# Mutating a minibinder against a Phycisphaerae AAA family ATPase

An arginine, set directly beside a proline, brings a long charged side chain to a largely nonpolar stretch of helix on this target, an AAA family ATPase from Phycisphaerae. The starting binder had 69 residues, with an N-terminal loop and two helices.

Target: MTDVAPLNRLRENIAAVYMGNRQAVDRLVACILARGHVLIEDVPGVGKTVLANALARSIDCSFARIQCTPDLLPSDVTGVSVYRRETDTFEFKRGPVFANVVLADEINRATPRTQSALLEAMSEGTVTAEGQPFPLPVPFMVVATQNPYEFEGTYFLPENQLDRFLMRISLGYPSPDDEGRIVLRQPSRTALRDLRPVMDGAQLVALQEAVDAIRMDRSLVDYAISIAAATRVHEELQVGISPRGTLALAQAARATALMDGRGHCVPEDIVSNVLPVCAHRVVTRTSMHHADTQTARRILQQVLETVASPA

Starting binder: SRRFYWLREEALERMIEQMEESMDRKEREYEREYRRTGDRRIKRRLERFREYAEEYREEFEEELEEYRR

A model of the two together, with the target as the first chain:
Amino acid sequence: MTDVAPLNRLRENIAAVYMGNRQAVDRLVACILARGHVLIEDVPGVGKTVLANALARSIDCSFARIQCTPDLLPSDVTGVSVYRRETDTFEFKRGPVFANVVLADEINRATPRTQSALLEAMSEGTVTAEGQPFPLPVPFMVVATQNPYEFEGTYFLPENQLDRFLMRISLGYPSPDDEGRIVLRQPSRTALRDLRPVMDGAQLVALQEAVDAIRMDRSLVDYAISIAAATRVHEELQVGISPRGTLALAQAARATALMDGRGHCVPEDIVSNVLPVCAHRVVTRTSMHHADTQTARRILQQVLETVASPA
Amino acid sequence: SRRFYWLREEALERMIEQMEESMDRKEREYEREYRRTGDRRIKRRLERFREYAEEYREEFEEELEEYRR
Repeated sequence: MTDVAPLNRLRENIAAVYMGNRQAVDRLVACILARGHVLIEDVPGVGKTVLANALARSIDCSFARIQCTPDLLPSDVTGVSVYRRETDTFEFKRGPVFANVVLADEINRATPRTQSALLEAMSEGTVTAEGQPFPLPVPFMVVATQNPYEFEGTYFLPENQLDRFLMRISLGYPSPDDEGRIVLRQPSRTALRDLRPVMDGAQLVALQEAVDAIRMDRSLVDYAISIAAATRVHEELQVGISPRGTLALAQAARATALMDGRGHCVPEDIVSNVLPVCAHRVVTRTSMHHADTQTARRILQQVLETVASPA
Repeated sequence: SRRFYWLREEALERMIEQMEESMDRKEREYEREYRRTGDRRIKRRLERFREYAEEYREEFEEELEEYRR
């Protein structure tokens, strides 16, 4: 089995710089292990950029940041062909999406056309320009952020595009219980700049392949299917967990098992991943086009309470 | 190695097979329970589950086709 000690170092490395919710760090690491892309929702100033940067710097890999605005064009994401007079040819200039970790900041401020360009690159793993495919780097992860409370000048991602993100993570808009720990503030940006890698891209790929080999007993597969089925008949849901969502839940559970040093899943691996993996994949009847995270979370918690867990 | 999906094709195929087997088992459980009890609530759950299972099988097939091109 692949050496997982680098995963503990990865989590510690990120936590040394990002002082927020430790659960968010664990979810982010599980997400990249599962080869997933992540959507981080929160208000400005809670560390979204620090978290994404810390992840990228902890792995010896390339990093690019895309600040999304209404003026951002698809070619600003994927690249543009430039005519070269010397050779009488078009040369493709690769855009920022050609990095191992891409931070797409405020993705809901980009137009639907530009959003689609990023999401297509995420799904295909290549950018096609002038009839030629240009492969994206491996490993590859998009970390997208958005502020769900800013509505002016924004474009909500439809449910079928949200489905392309393995996880949606909230960082720390405080619940009443978390209120007291928020007042402490970010470590210096010096700590981020001084952060050293704890693994390289090849080691990460090897760990991602190890996730695929984690065993999931048939009772756990039955459990995941029962959760999905319950969401599809739930009275408060217009749209339940999709087949892609069910596969995503299983893969996230296997990543969680690997992070714990196990060769097999346990029920807690599924339970702990239902909210980050599935909350953005369901549509409530009360709000069909918005990030209705709190209602979706409540409904999914009810499903977990009613669907029988294997021992 | 050029794929960036969260599953490699062989892993995706294994997971889909496991999930299809799970849906078959669940359907048979509902069928047996209905035969044993005659309970119409169980018959309705079986019918709803069959619809769900068919949708999942169709989308699993679509997912595999996207991987294979």

All structures and outcomes here were computed from models of the interface, not measured. Each design mutated the template, meaning the best binder so far, and was compared with it. Residues numbered above 69 are always the target's.

## E63->I

Predicted binding was essentially unchanged by E63->I, which was not kept. This helix 2 position traded a salt bridge with target R244 for packing against P243 and R244 in a different pose, perhaps an even exchange.

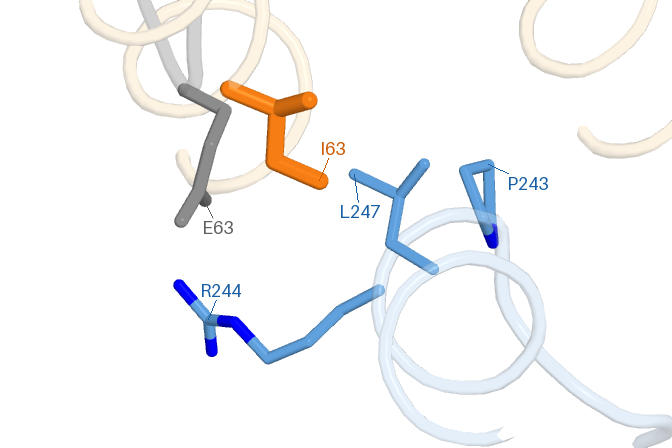
E63->I near target P243, R244 and L247, with the old side chain gray, the new one orange and target residues blue. Throughout, dashed lines are the polar contacts of just the one model drawn; only those that persist from model to model count as bonds in the text.

## R48->S, Y56->L, E63->W

Together, R48->S, Y56->L and E63->W greatly reduced predicted binding. The binder could not be placed reliably. In the template, R48 touched V233, while Y56 hydrogen-bonded to T246 and the backbone of I241 and S242. Leucine cannot make those bonds, a plausible but unisolated cause.

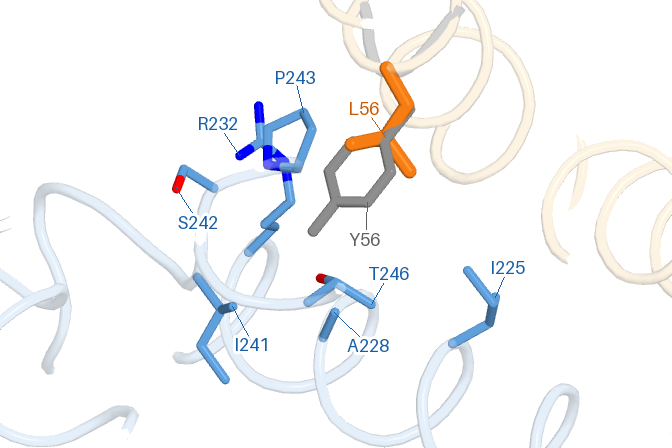
Y56->L laid onto the earlier pose, near target I241, S242 and T246.

## R8->H, R69->P

The design with R8->H and R69->P ranked lower. Loop residue R8 had formed a salt bridge with E209, whereas histidine lay against R218 in a different pose. Position 69 made no lasting target contact before or after.

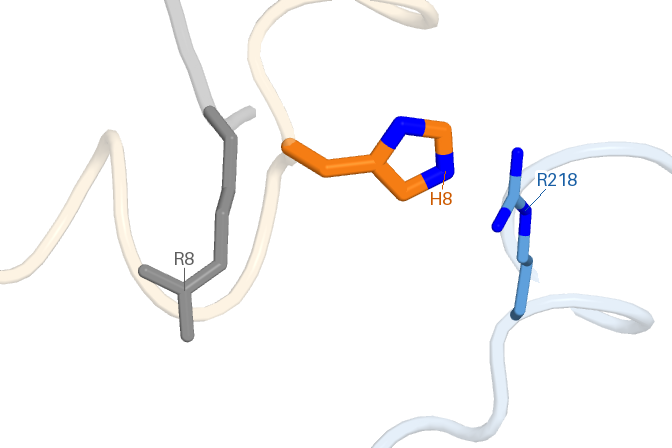
R8->H near target R218, with the old binder laid onto the new pose.

## F49->I

F49->I was predicted to be strongly deleterious. The helix 2 phenylalanine had rested on I225 and A229, while isoleucine held no stable contact, probably for lack of reach. Binder L12, M15 and Y56 also lost contacts.

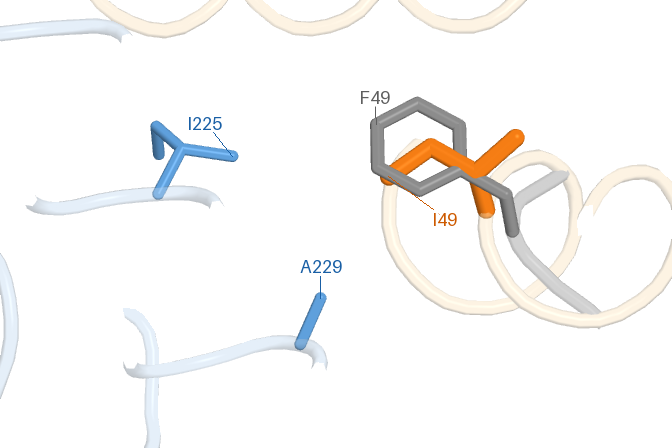
F49->I beside target I225 and A229.

## A11->Q, M23->F

With A11->Q and M23->F in helix 1, the binder was predicted to bind much more weakly. Local contacts do not explain this: Q11 added a hydrogen bond to the D212 backbone, and F23 still met I225. Losses elsewhere, including L12 against L247 and M15 against A250, suggest that the larger residues disturbed the helix's fit.

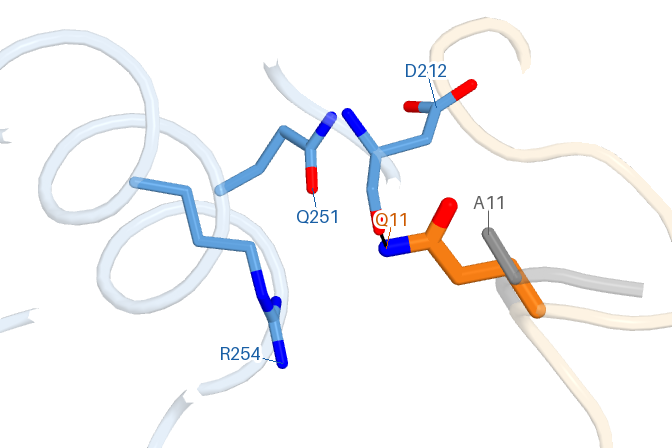
A11->Q near target D212, Q251 and R254.

## L7->Q, M19->V, E59->I

Predicted binding was sharply reduced by L7->Q, M19->V and E59->I. Position 7 let go of Q251, and the short V19 retained I225 but lost methionine's contacts with T246 and L247. I59 added packing against R244, but the pose shifted and the bridge from R8 to E209 broke.

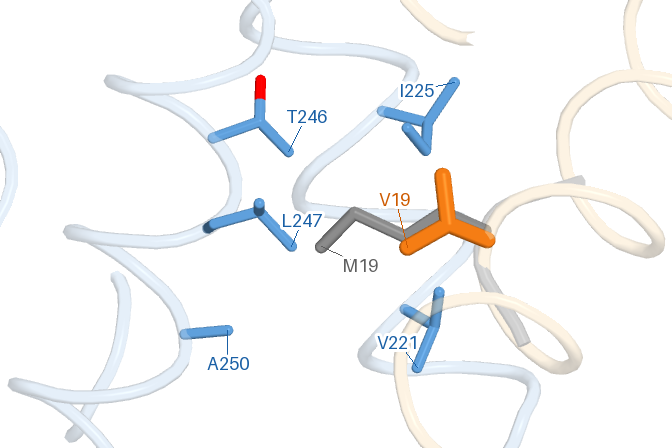
M19->V near target I225, T246 and L247.

## F4->L, Y56->N

Pairing F4->L with Y56->N was predicted to impair binding severely. No dependable pose emerged. F4 had nestled against G125, L136, V138 and F140, and asparagine was probably too short to replace Y56 around S242 and P243. Either missing ring could have mattered.

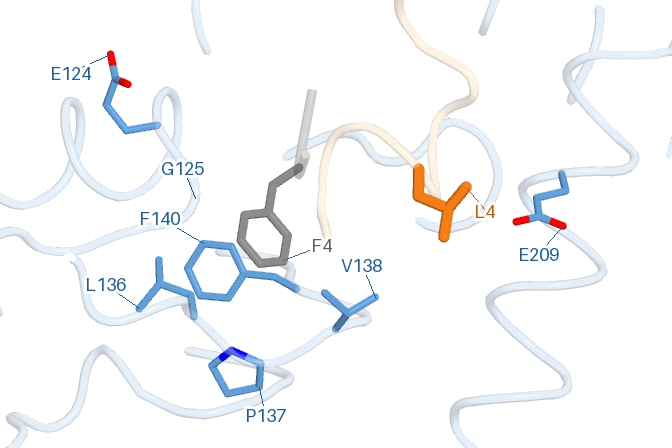
F4->L laid onto the earlier pose, near target L136, V138 and F140.

## Y5->L, A11->H, R25->N

The combination of Y5->L, A11->H and R25->N ranked lower. L5 touched Q251 and H11 hydrogen-bonded to it, but N25 gave up arginine's salt bridge with D222. Binder W6 also left L166, R244 and A248, so the losses apparently outweighed the gains.

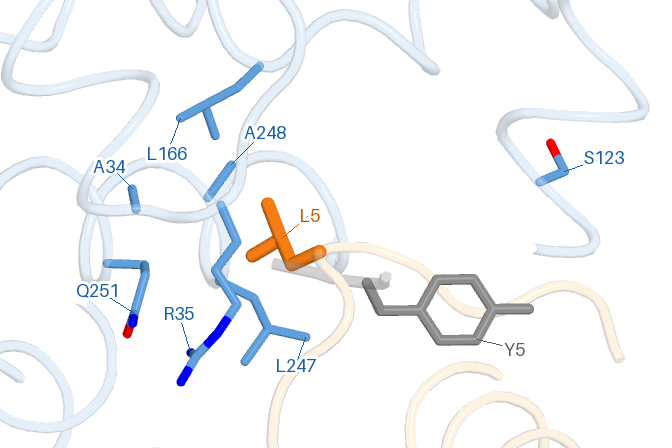
Y5->L near target S123, L166 and Q251.

## L7->D, R8->Y

L7->D with R8->Y was predicted to be highly deleterious. The model settled on no trustworthy pose. A carboxylate replaced the leucine lying against Q251, and tyrosine removed the charge paired with E209, so either could have unsettled the loop.

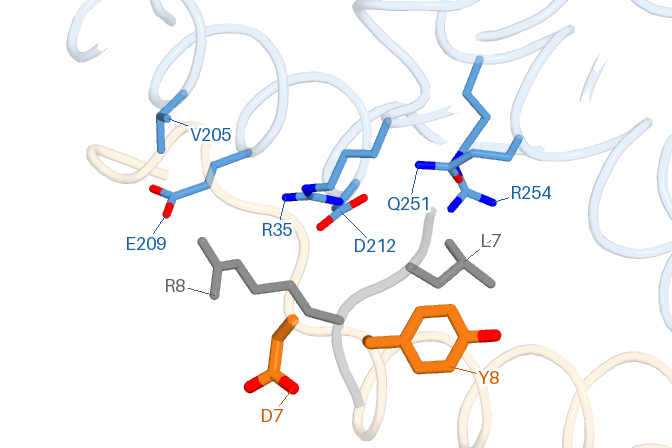
R8->Y and L7->D laid onto the earlier pose, near target R35, E209 and Q251.

## S22->A

S22->A improved predicted binding and entered the template. The helix 1 serine had hydrogen-bonded to D222, whereas alanine sat against both V221 and D222. Its nonpolar methyl group and preference for helices may explain the gain. Nearby, binder K26 picked up I225 and S226, while M19 and M23 lost I225.

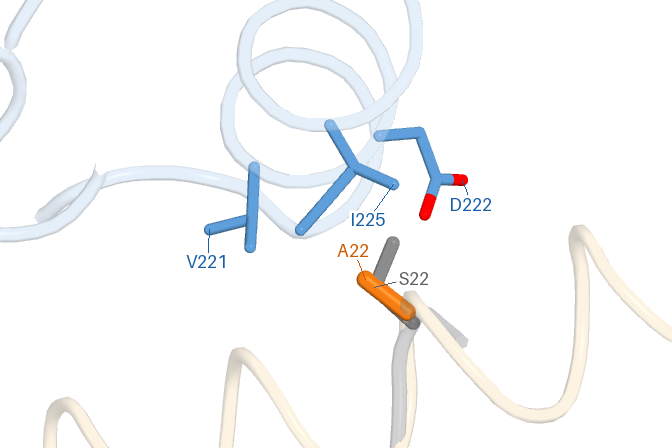
S22->A beside target V221, D222 and I225.

## W6->L, E63->I

The design carrying W6->L and E63->I was predicted to bind more tightly and became the template. L6 kept the backbone hydrogen bond to target R35 and the contact with A248, shedding tryptophan's other packing. E63 no longer had a stable partner, and I63 now leaned on R244. Binder I16 gained L247, and M19 regained I225. E63->I had been neutral on the earlier template, but that does not settle the credit here.

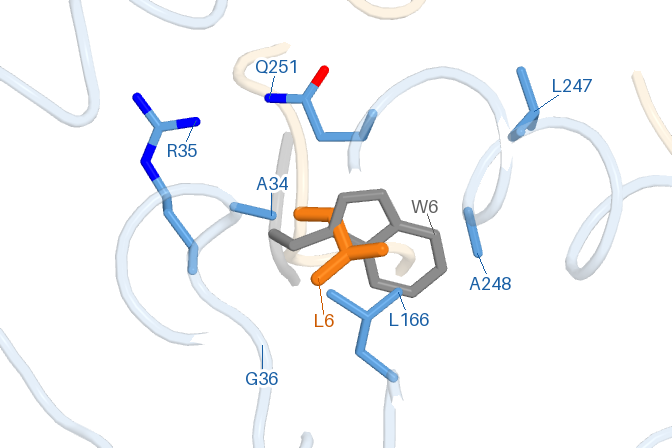
W6->L near target R35, A248 and Q251.

## L7->F, Y52->F, Y56->N

Introducing L7->F, Y52->F and Y56->N reduced predicted binding drastically. The binder's placement became uncertain. F52 preserved the ring that had faced A228, A229 and R232, while N56 lost both ring and reach, making it the likelier culprit.

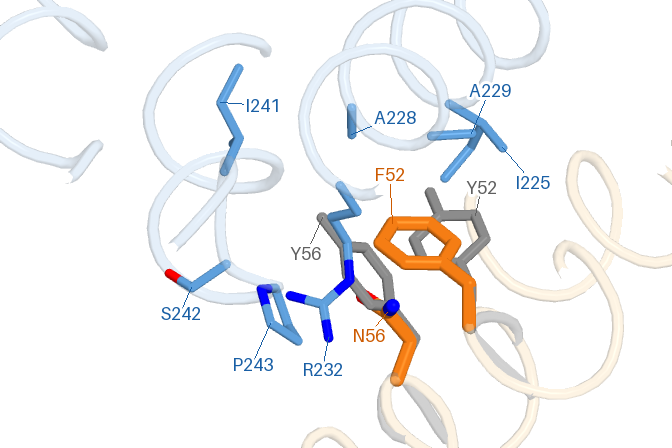
Y56->N and Y52->F laid onto the earlier pose, near target R232, I241 and S242.

## R25->M, Y56->Q, E59->A

R25->M, Y56->Q and E59->A gave a design that ranked far lower. It too lacked a reliable pose. Besides removing the tyrosine, the mutations erased the charges that had paired R25 with D222 and E59 with R244.

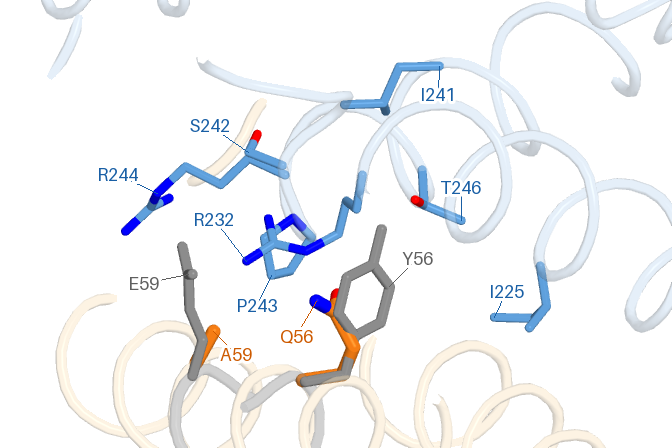
Y56->Q and E59->A near target S242, P243 and R244.

## R2->Y, K26->I, E66->D

As a set, R2->Y, K26->I and E66->D were predicted to be beneficial, and all were carried forward. Y2 kept the backbone hydrogen bond to R244, added hydrogen bonds to D163, and lay among S123, D163, R164 and R244. A neutral ring may suit those arginines better than another positive charge. I26 settled against D222 and I225, and D66 preserved the salt bridge with R244, although E59 lost its own.

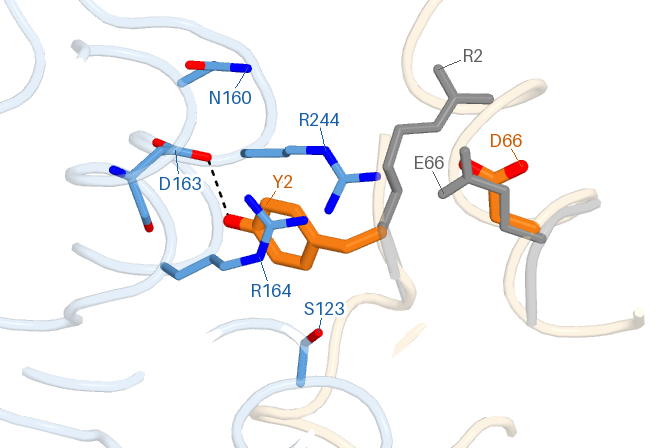
R2->Y and E66->D near target D163, R164 and R244.

## L7->F

On its own, L7->F was predicted to be neutral, so the template kept leucine. The ring retained Q251 and added L247 without evident benefit. This suggests it was not the main problem when combined with Y52->F and Y56->N.

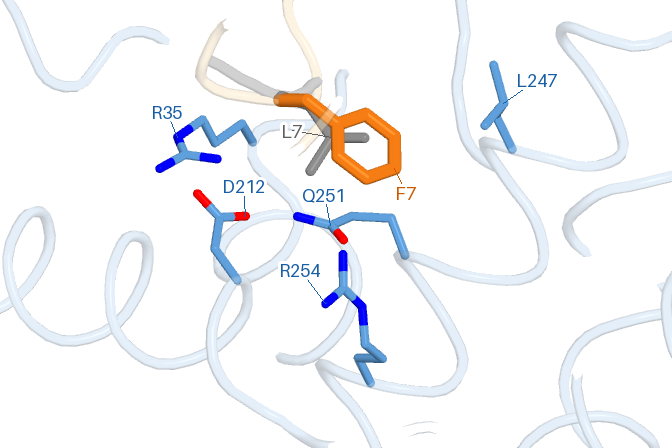
L7->F near target L247 and Q251.

## R3->W, F4->Y, E55->A

Predicted binding was reduced with R3->W, F4->Y and E55->A. W3 took up the contacts with R244 and L247 that F4 had made in this template, while Y4 had no stable partner. A55 gave up the salt bridge with R232, and Y2 lost its hold on D163.

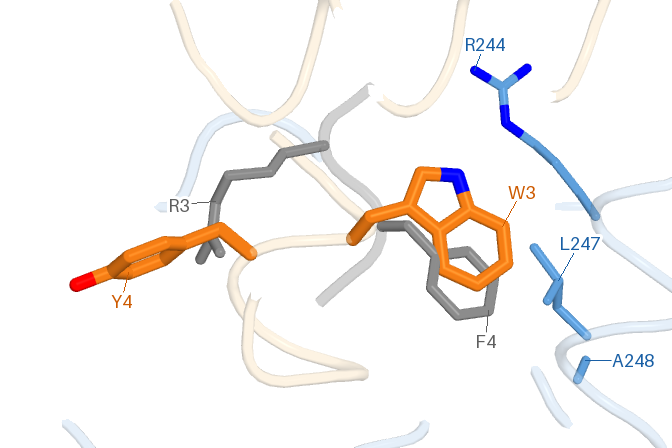
R3->W and F4->Y near target R244 and L247, with the old binder laid onto the new pose.

## R8->D

R8->D left predicted binding about unchanged and was not adopted. Aspartate lost the bridge to E209 and sat near the like-charged D212, but removing the arginine may have relieved repulsion from target R35. The lost bridge alone therefore seems a poor explanation for the earlier position 8 outcomes.

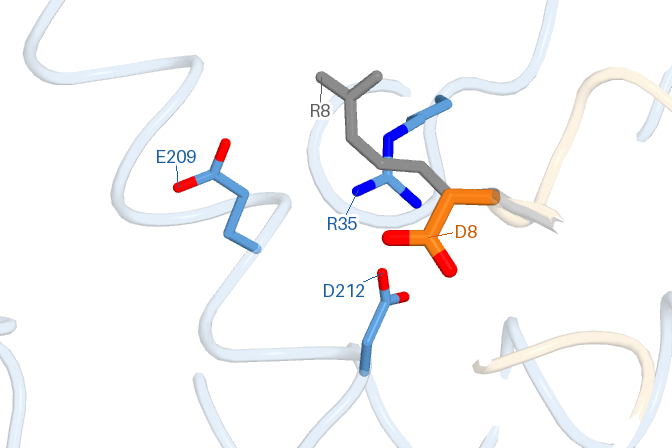
R8->D near target R35, E209 and D212.

## The final design and what the target wants

The best design carried R2->Y, W6->L, S22->A, K26->I, E63->I and E66->D. It ranked far higher than the start, with a confidently predicted interface.

Final binder: SYRFYLLREEALERMIEQMEEAMDRIEREYEREYRRTGDRRIKRRLERFREYAEEYREEFEEILEDYRR

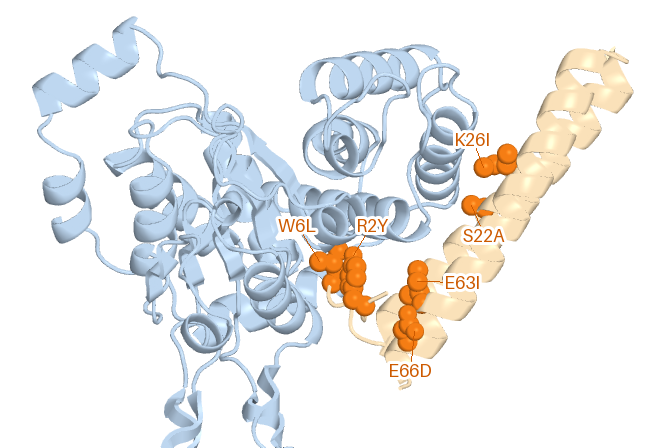
The final complex, with the target pale blue, the binder pale orange and side chains changed from the start as orange spheres.

The predictions favored aromatic anchors on helix 2: F49 against I225 and A229, and Y56 hydrogen-bonded to I241, S242 and T246. Only F49 was tested alone, but every design lacking Y56 lost its reliable pose. On helix 1, they favored a nonpolar face along V221, I225 and L247, with long M15 and M19, small A22 and branched I26, plus R25 paired with D222.

Around target R244, the preferred design combined aromatic Y2 and F4, aliphatic I63 and acidic D66, with L6 against nearby A248, though their separate contributions remained unresolved. Position 7 tolerated phenylalanine and position 8 aspartate. The predictions argued against shrinking F49 or Y56 and, more tentatively because the mutations were grouped, against shortening M19, enlarging A11, making L7 polar or neutralizing R25.